The starting design is a 92-residue helical minibinder, modelled against a bacterial lactoylglutathione lyase.

Target sequence: MARRRTPGRPAPGRRGTKAPCRPQGSIAHRPRQDDEDPMEYLHTMVRVTDLDASLDFYCNKLGMTEIRRRDSENGRFTLVFLAADEDADTARTTQAPLLELTHNWDPEPYTGGRNFGHLAFRVDDIYATCQKLMDGGVTINRPPRDGYMAFVRSPDGISIELLQKDGAQEPREPWASMANTGSW

Starting binder sequence: LVKVTEVAKMEFEDLEELKRFVRKAAREYFEAGNSEQAGDILFYAIHQYAKKVGLPEGTLERVHEIARFLENGDPEAIEEALEVAREARDAQ

Predicted starting complex, target first:
């Protein structure tokens, strides 16, 4: 998303003939068929009020990797593009999948509304991730009582779903007895 | 009431045994007003079954979504999640 091109103008997409994409469930990618009309998910953008606080949350506490950033003096904003750690090499090559942080230099408040849901990430160890978040002062809105799923919020109130990779871990304290807090 | 930490020590290799357990344990929590724990029991019991019998990996993502409905107050989620487990077993 170019900044002089306002939100809502997608980057140039790939073109192809109409057909469903049929992955084989293997690591190897197949050539696209002539009759496909494929698309790729590139990124979701969220606005942040405090770029340093958001980078601390997403990168230091949550474990994302910064792929690139750009300042626009004329537009008076900074864009930062993050990838989940497992996606970082792919994102450097293809610029997807990414989370885009937009920091407008002129301060403004943001409200969430009810319409936006959440971002979701698969994590290697949901207990370790939640502990690191808690140690960093993040409220665990929905704790991983089942060893599988948790919710937190970013500094700007963006809902974040965490899912344990490779099935649930064994339930354990203090998580198994922890009640939900707030909304998510 | 059975705790999710106790369910972690159980094994279910028979679908009918799983169904009996889940229907009793999750509904008991739900009717007691503990829909959060009801959802936890529903999900984790099916997880133990899936781990024991080797259900497809995507099964747990579907069951997790359904267990959130129970957590949020929809008791029909109990049978819906059990049907997902049955479908996954039968597809093997």
């Amino acid at each position: 998303m170019a900044r002089r091109r306002t939100p809502g103008r997608p980057a140039p997409g790939r073109r192809g003939t109409k057909a469903p994409c049929r992955p084989q469930g293997s690591i190897a990618h197949r050539p696209r068929q002539d009759d496909e009309d494929p698309m790729e998910y590139l990124h979701t953008m969220v606005r942040v009020t405090d770029l340093d606080a958001s980078l601390d949350f997403y990168c230091n506490k949550l474990g994302m990797t910064e792929i690139r950033r750009r300042d626009s003096e004329n537009g008076r904003f900074t864009l930062v593009f993050l990838a989940a750690d497992e996606d970082a090499d792919t994102a450097r090559t293809t610029q997807a999948p990414l989370l885009e942080l937009t920091h407008n230099w002129d301060p403004e408040p943001y409200t969430g509304g009810r319409n936006f849901g959440h971002l979701a990430f698969r994590v290697d160890d949901i207990y370790a991730t939640c502990q690191k978040l808690m140690d960093g002062g993040v409220t665990i809105n929905r704790p991983p009582r089942d060893g599988y799923m948790a919710f937190v919020r970013s500094p700007d109130g963006i809902s974040i779903e965490l899912l344990q990779k490779d099935g649930a871990q064994e339930p354990r304290e203090p998580w198994a007895s922890m009640a939900n807090t707030g909304s998510w | 009431l059975v705790k999710v930490t106790e369910v972690a020590k159980m094994e279910f290799e028979d679908l009918e045994e799983l169904k009996r357990f889940v229907r009793k344990a999750a509904r008991e929590y739900f009717e007691a007003g503990n829909s959060e724990q009801a959802g936890d029991i529903l999900f984790y019991a099916i997880h133990q079954y899936a781990k024991k019998v080797g259900l497809p990996e995507g099964t747990l993502e579907r069951v997790h979504e359904i267990a959130r409905f129970l957590e949020n107050g929809d008791p029909e989620a109990i049978e819906e999640a059990l049907e997902v487990a049955r479908e996954a077993r039968d597809a093997q």

The binder sits mainly on its helices 3 and 4. Its acidic E36, D40 and E71 face the target's R142 and R145, while its F43, Y44 and H47 lie against target loops around A168. Binder H64 and R68 cover target Y148, M149 and F151, and helix 1 rests on target P171. All structures and outcomes here come from computational prediction and scoring of the interface, not from measurement.

## Design 1: V4->Y

Q: What does V4->Y, in the binder's helix 1, do to the starting design?

A: Predicted affinity is lower. The valine rests against target P171, whereas with tyrosine the binder cannot be placed reliably. The ring may be too bulky for this spot, though there are no dependable contacts to confirm it. V4 stays.

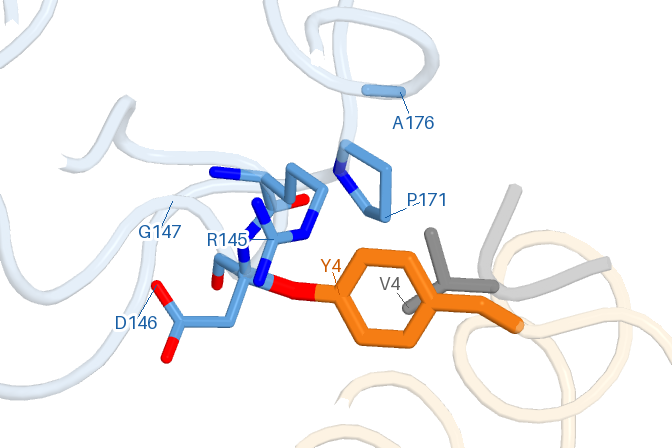
V4->Y, with the old side chain in gray, the new one in orange, and target residues including D146, P171 and A176 in blue. These views use one predicted model apiece and draw its polar contacts as dashes; the discussion ignores those that don't recur across predictions.

## Design 2: E65->H

Q: How does the starting design respond to E65->H in helix 4?

A: The modelled interaction gets much stronger, making this the best design so far. Neither side chain touches the target steadily. Elsewhere, binder E71 gains contact with target W184, and binder H47 loses its hydrogen bond to the backbone of target A168. These shifts hardly explain so large a gain, but removing a negative charge may matter. H65 is carried forward.

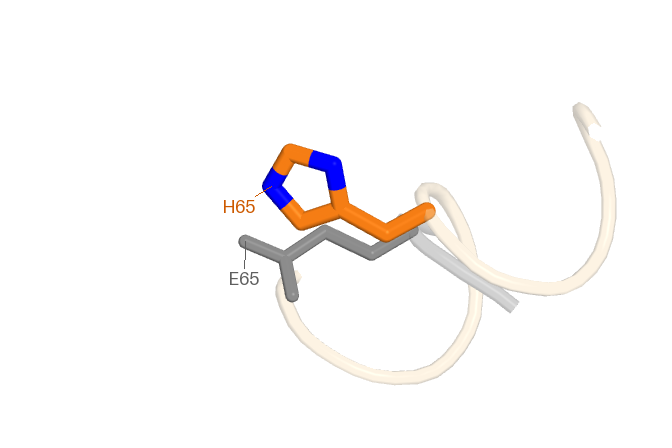
E65->H, with no target residue near enough to be drawn.

## Design 3: F43->M

Q: What happens when F43->M puts a flexible chain in place of a ring in helix 3?

A: The result is far inferior by the score to the best design so far. The phenylalanine nestles against target D146, Y148 and A168, and methionine leaves the binder's placement uncertain. Both are hydrophobic, so the flat, rigid shape probably counts. F43 is kept.

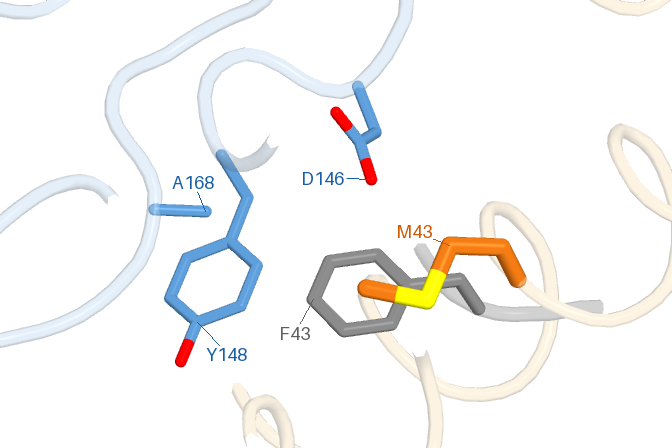
F43->M beside target D146, Y148 and A168.

## Design 4: E36->I

Q: How does E36->I, a nonpolar replacement in helix 3, fare?

A: It is predicted to be strongly deleterious. The glutamate forms a salt bridge with target R145 and hydrogen bonds to the side chain and backbone of target N180. Isoleucine's side chain can do none of this, which plausibly explains why no reliable binding arrangement emerges. E36 remains.

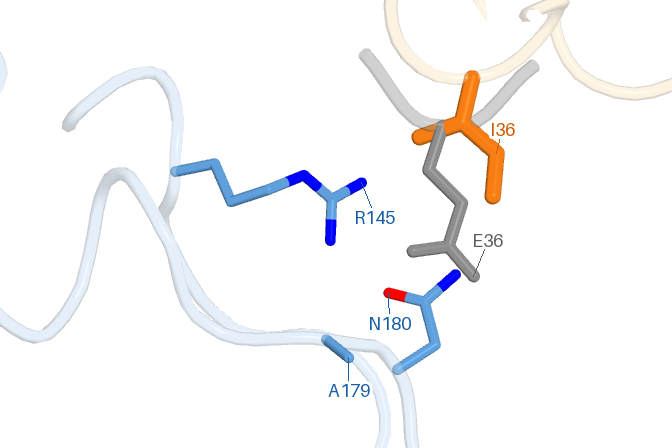
E36->I with target R145, A179 and N180.

## Design 5: L60->F

Q: What comes of enlarging a hydrophobic residue in helix 4 with L60->F?

A: Predicted affinity is about the same. Leucine only grazes target Y148, while phenylalanine lies against both Y148 and G167. Other contacts come and go: binder H47 regains its hydrogen bond to target A168, but binder Y44 loses its own to target Q169. The changes may cancel out, and L60 stays.

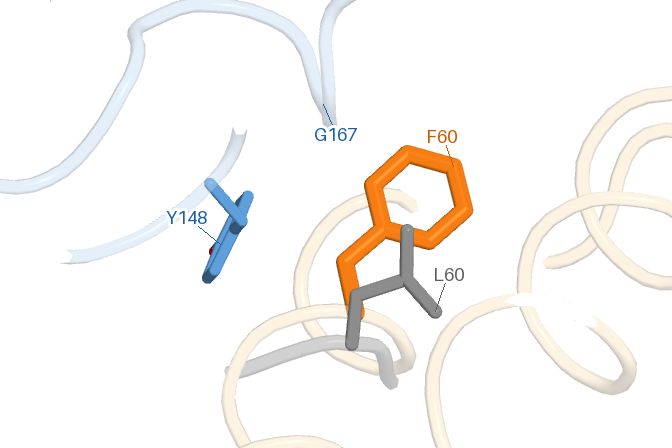
L60->F next to target Y148 and G167.

## Design 6: Y44->Q

Q: What is the effect of Y44->Q, which trades a ring for an amide in helix 3?

A: It is predicted to be neutral. Tyrosine touches target D146, A168 and P171 and hydrogen bonds to the backbone of Q169, while glutamine keeps only the P171 contact. Salt bridges from binder D40 to target R142 and binder E61 to target R122 also go, perhaps offset by new hydrogen bonds from binder Q37 and H64. Y44 is retained.

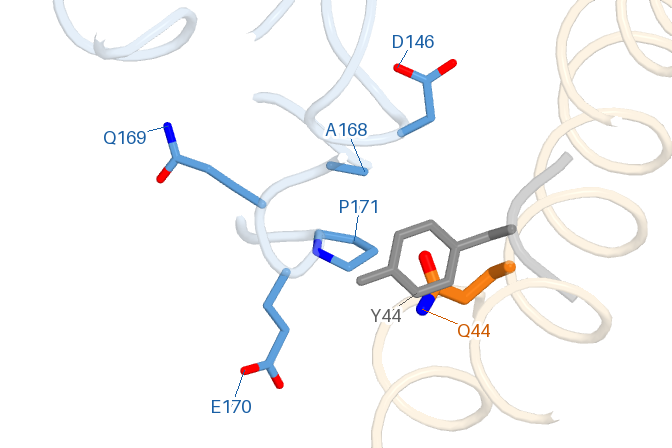
Y44->Q among target D146, A168, Q169 and P171.

## Design 7: H64->A and N72->E

Q: What do H64->A and N72->E do together in helix 4?

A: The pair is computed to be favorable, and both join H65 in the best design so far. H64 touches target Y148, M149 and L163, whereas alanine reaches only Y148. Position 72 just brushes target W184 before and after.

Binder E61 now makes a backbone hydrogen bond to target Y148 and meets L163, and binder H65 hydrogen bonds to target E161, which loses its salt bridge with binder R68. The small alanine may let its neighbours settle, but neither replacement is tested alone, so the credit belongs to the pair.

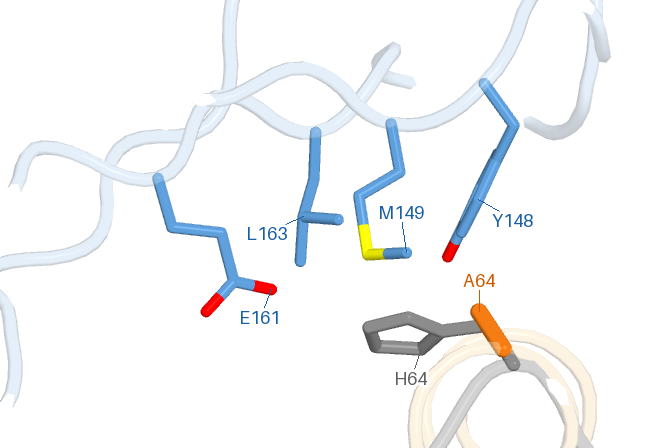
H64->A with target Y148, M149, E161 and L163.

## Design 8: F43->Y

Q: What does adding a hydroxyl through F43->Y do in helix 3?

A: The modelled interaction gets weaker. The ring still meets target D146, Y148 and A168, but binder Y44 loses contact with D146 and binder E61 loses its backbone hydrogen bond to Y148. The hydroxyl may disturb a close fit. With the methionine result, this suggests a preference for a nonpolar ring, and F43 stays.

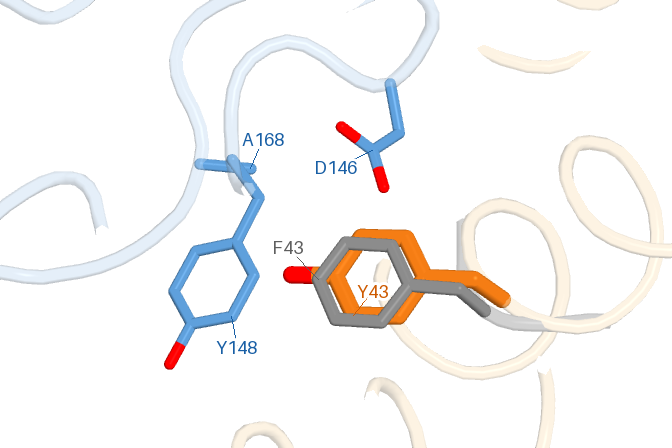
F43->Y beside target D146, Y148 and A168.

## Design 9: E71->N

Q: How does the shorter, uncharged side chain of E71->N perform in helix 4?

A: Predicted affinity is much lower. Glutamate forms salt bridges with target R142 and R145, hydrogen bonds to N180 and leans on W184. Asparagine manages only a hydrogen bond to R142. The arginines appear to need the charge and reach of E71, which is kept.

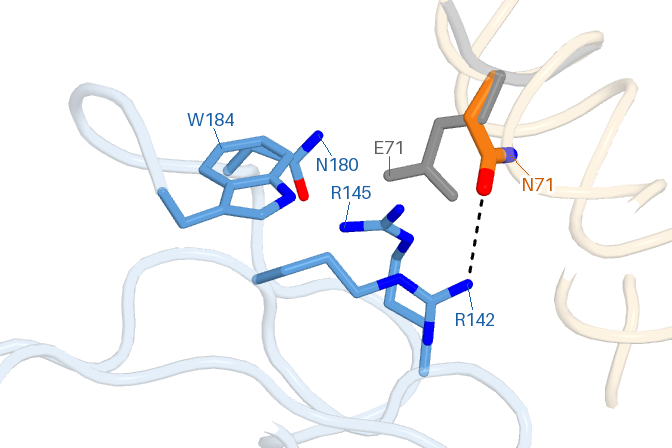
E71->N facing target R142, R145, N180 and W184.

## Design 10: Y44->M

Q: Where does Y44->M, in helix 3, leave the design?

A: It is about level by the score with the best design so far. Methionine keeps the contacts with target D146 and P171 but gives up A168 and the hydrogen bond to the Q169 backbone. Those lost contacts seem to contribute little. The replacement is not carried forward.

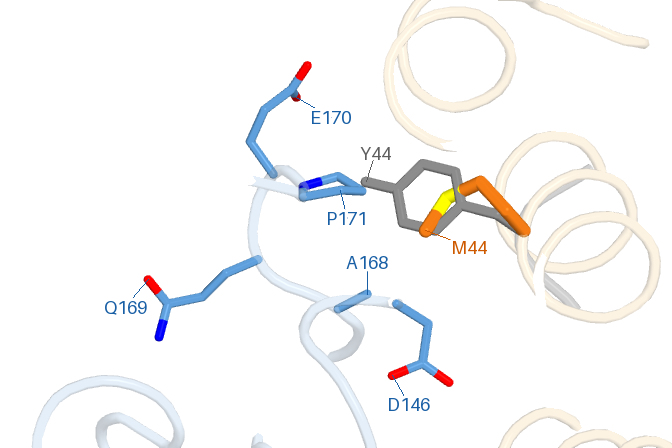
Y44->M among target D146, A168, Q169 and P171.

## Design 11: E61->W and R68->F

Q: What follows when E61->W and R68->F exchange charges for aromatic rings in helix 4?

A: The combination is computed to be unfavorable, and neither is kept. W61 preserves the backbone hydrogen bond to target Y148 and the contact with L163, but loses the salt bridge with R122. F68 adds target M149 to the arginine's contacts with F151 and W184. The lost salt bridge is a plausible cause, although the replacements' effects cannot be separated.

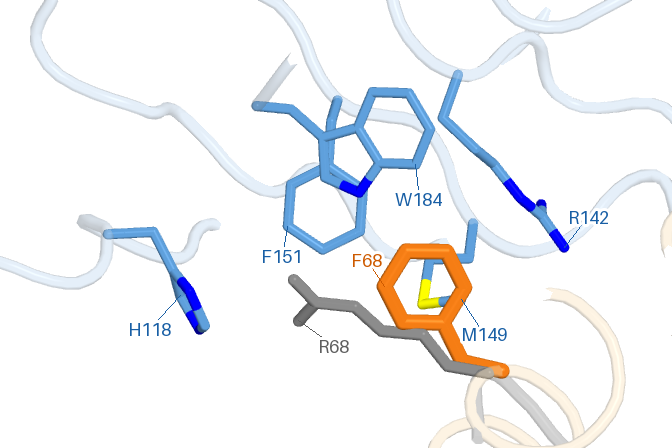
R68->F with target residues including M149, F151 and W184.

## Design 12: T5->W and D40->E

Q: How do T5->W in helix 1 and D40->E in helix 3 fare together?

A: The modelled interaction gets much weaker. Tryptophan only skims target P171, where threonine sits against it. E40 retains the salt bridges with target R142 and R145, but the binder shifts, its V4 leaving P171 and its E36 loosening from target N180. Either larger side chain could be displacing it, and both are dropped.

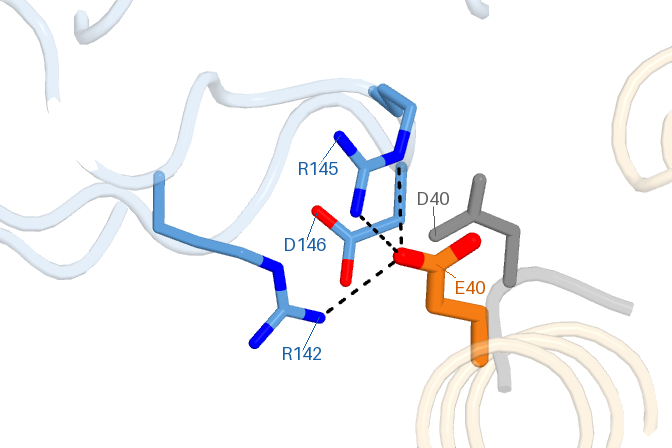
D40->E near target R142, R145 and D146.

## Design 13: H47->M

Q: What does H47->M change in helix 3?

A: It is predicted to be highly deleterious. Methionine touches target A168 just as histidine does, so the local contact offers no explanation. Farther off, binder Y44 gains hydrogen bonds to the backbone of target D146 and G147, while binder D40 loses its salt bridge with target R142. The cost may lie in this wider rearrangement. H47 stays.

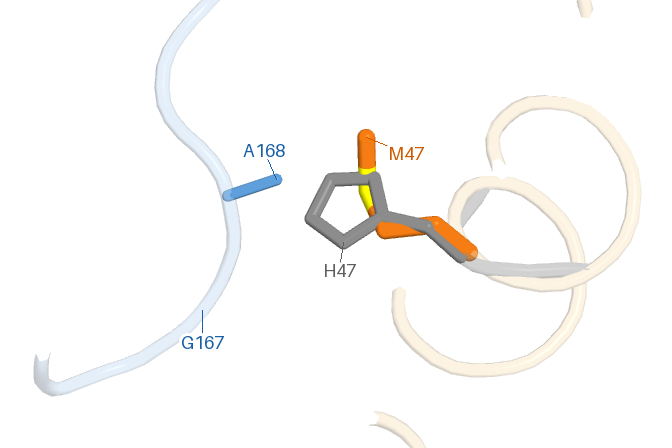
H47->M beside target G167 and A168.

## Design 14: Y44->I

Q: How does helix 3 take a branched side chain with Y44->I?

A: Predicted affinity is essentially unchanged. Isoleucine contacts target D146 and P171 without tyrosine's links to A168 and Q169, and binder V4 slips off P171. Every residue tried at position 44 reaches P171, which may be all that is needed here. Y44 remains.

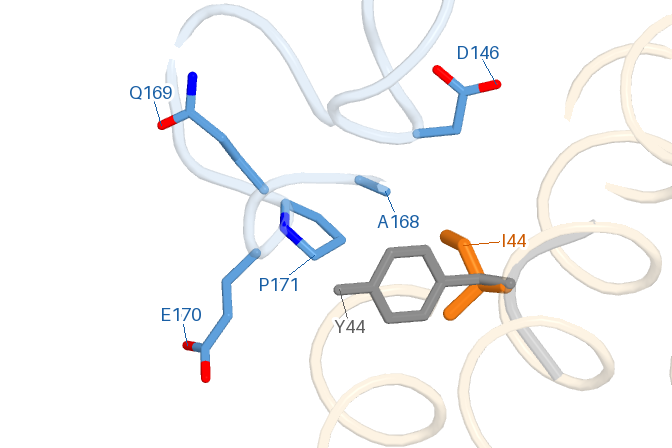
Y44->I among target D146, A168, Q169 and P171.

## Design 15: H47->Y

Q: What results from H47->Y, a larger ring in helix 3?

A: The replacement is computed to be neutral. Tyrosine keeps histidine's contact with target A168, adds a hydrogen bond to its backbone and extends to G167. Another aromatic ring seems able to stand in for histidine, but the extra contacts bring no clear gain, so H47 is retained.

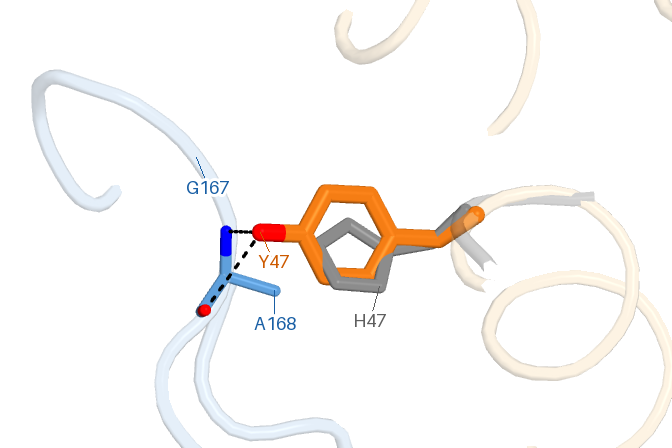
H47->Y beside target G167 and A168.

## Design 16: H65->S

Q: What happens when H65->S puts a small polar residue in helix 4?

A: The modelled interaction is about as strong as before, and H65 stays. Serine loses the hydrogen bond to target E161 and has no lasting target contact, while binder L60 settles against target Y148. Since serine serves about as well, the gain from E65->H probably comes from removing a negative charge near target E161.

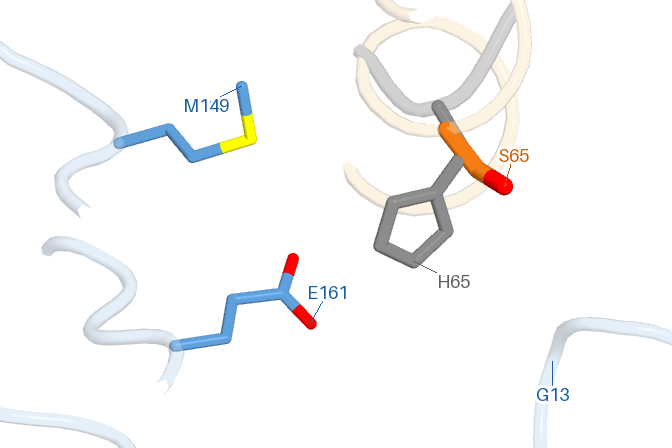
H65->S with target G13, M149 and E161.

## Design 17: H47->R

Q: What is the effect of a long, positive side chain in helix 3, through H47->R?

A: This design is far inferior by the score. Arginine leaves target A168 for a hydrogen bond to the Q169 backbone and a salt bridge with E170. As with methionine at this position, binder Y44 finds new backbone partners and binder D40 loses its salt bridge with target R142. A ring against A168 may help hold the interface in register, so H47 is kept.

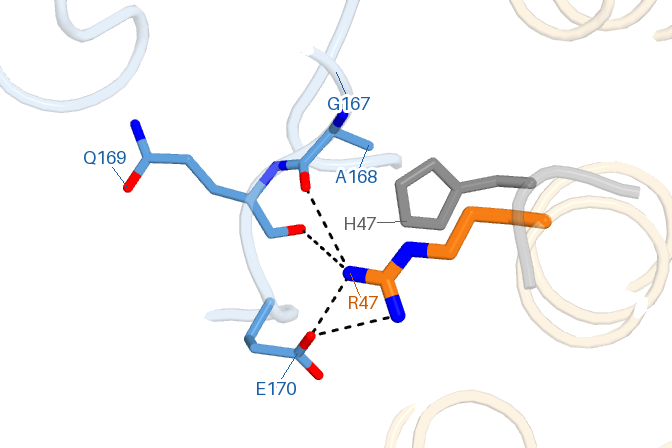
H47->R along target G167, A168, Q169 and E170.

## Design 18: R68->L

Q: How does R68->L, an aliphatic replacement in helix 4, fare?

A: Predicted affinity is higher, and L68 is carried forward. Arginine lies against target F151 and W184, whereas leucine sits on M149 and F151. Binder H65 also gains close contact with target M149 and E161. A compact hydrophobic residue probably suits this nonpolar strand surface better than a long, charged one.

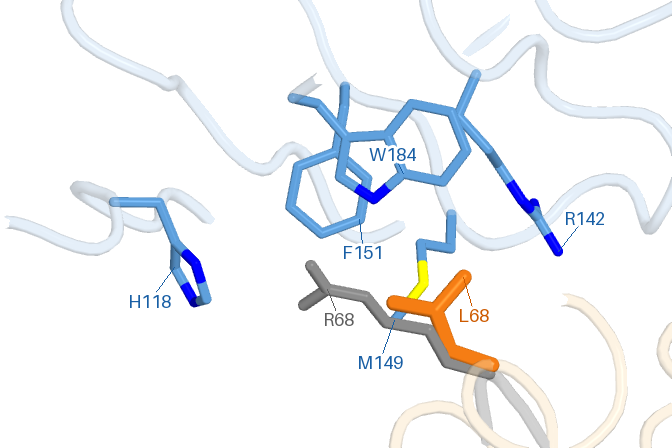
R68->L with target residues including M149, F151 and W184.

## The resulting complex

The best design overall is design 18, which carries E65->H, H64->A, N72->E and R68->L. It is far superior to the starting design by the score, and its interface is predicted with confidence.

Final binder sequence: LVKVTEVAKMEFEDLEELKRFVRKAAREYFEAGNSEQAGDILFYAIHQYAKKVGLPEGTLERVAHIALFLEEGDPEAIEEALEVAREARDAQ

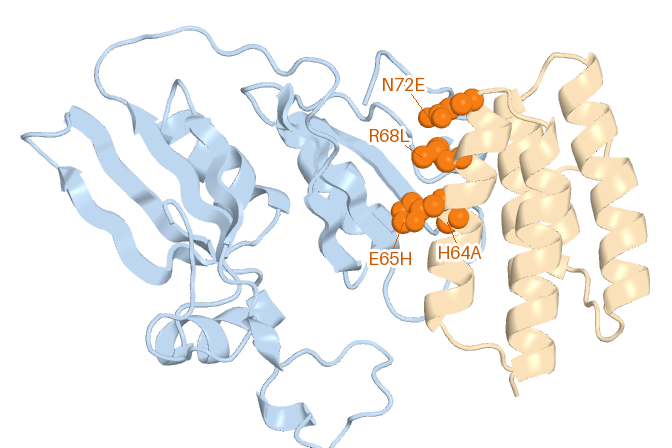
The whole final complex, with the target in pale blue, the binder in pale orange and the side chains that differ from the start as orange spheres.

## What this target wants from a binder

The predictions favor an acidic cluster, binder E36, D40 and E71, facing target R142 and R145, with the glutamates also hydrogen bonding to target N180. The evidence for aspartate at position 40 is less direct, since it is only replaced alongside T5. Against the target loops around Y148 and A168, they favor rings: phenylalanine at binder position 43, and histidine or tyrosine at 47.

Along helix 4, they favor leucine at 68 over target M149 and F151, a non-acidic residue such as histidine or serine at 65, and A64 together with E72. Binder position 44 is permissive, accepting tyrosine, glutamine, methionine or isoleucine, and position 60 takes leucine or phenylalanine.

The changes to avoid, as predicted, are trading E36 or E71 for an uncharged residue, removing the ring at 43 or 47, and placing tyrosine at 4 or 43. The pairings of T5->W with D40->E and E61->W with R68->F are also computed to be unfavorable.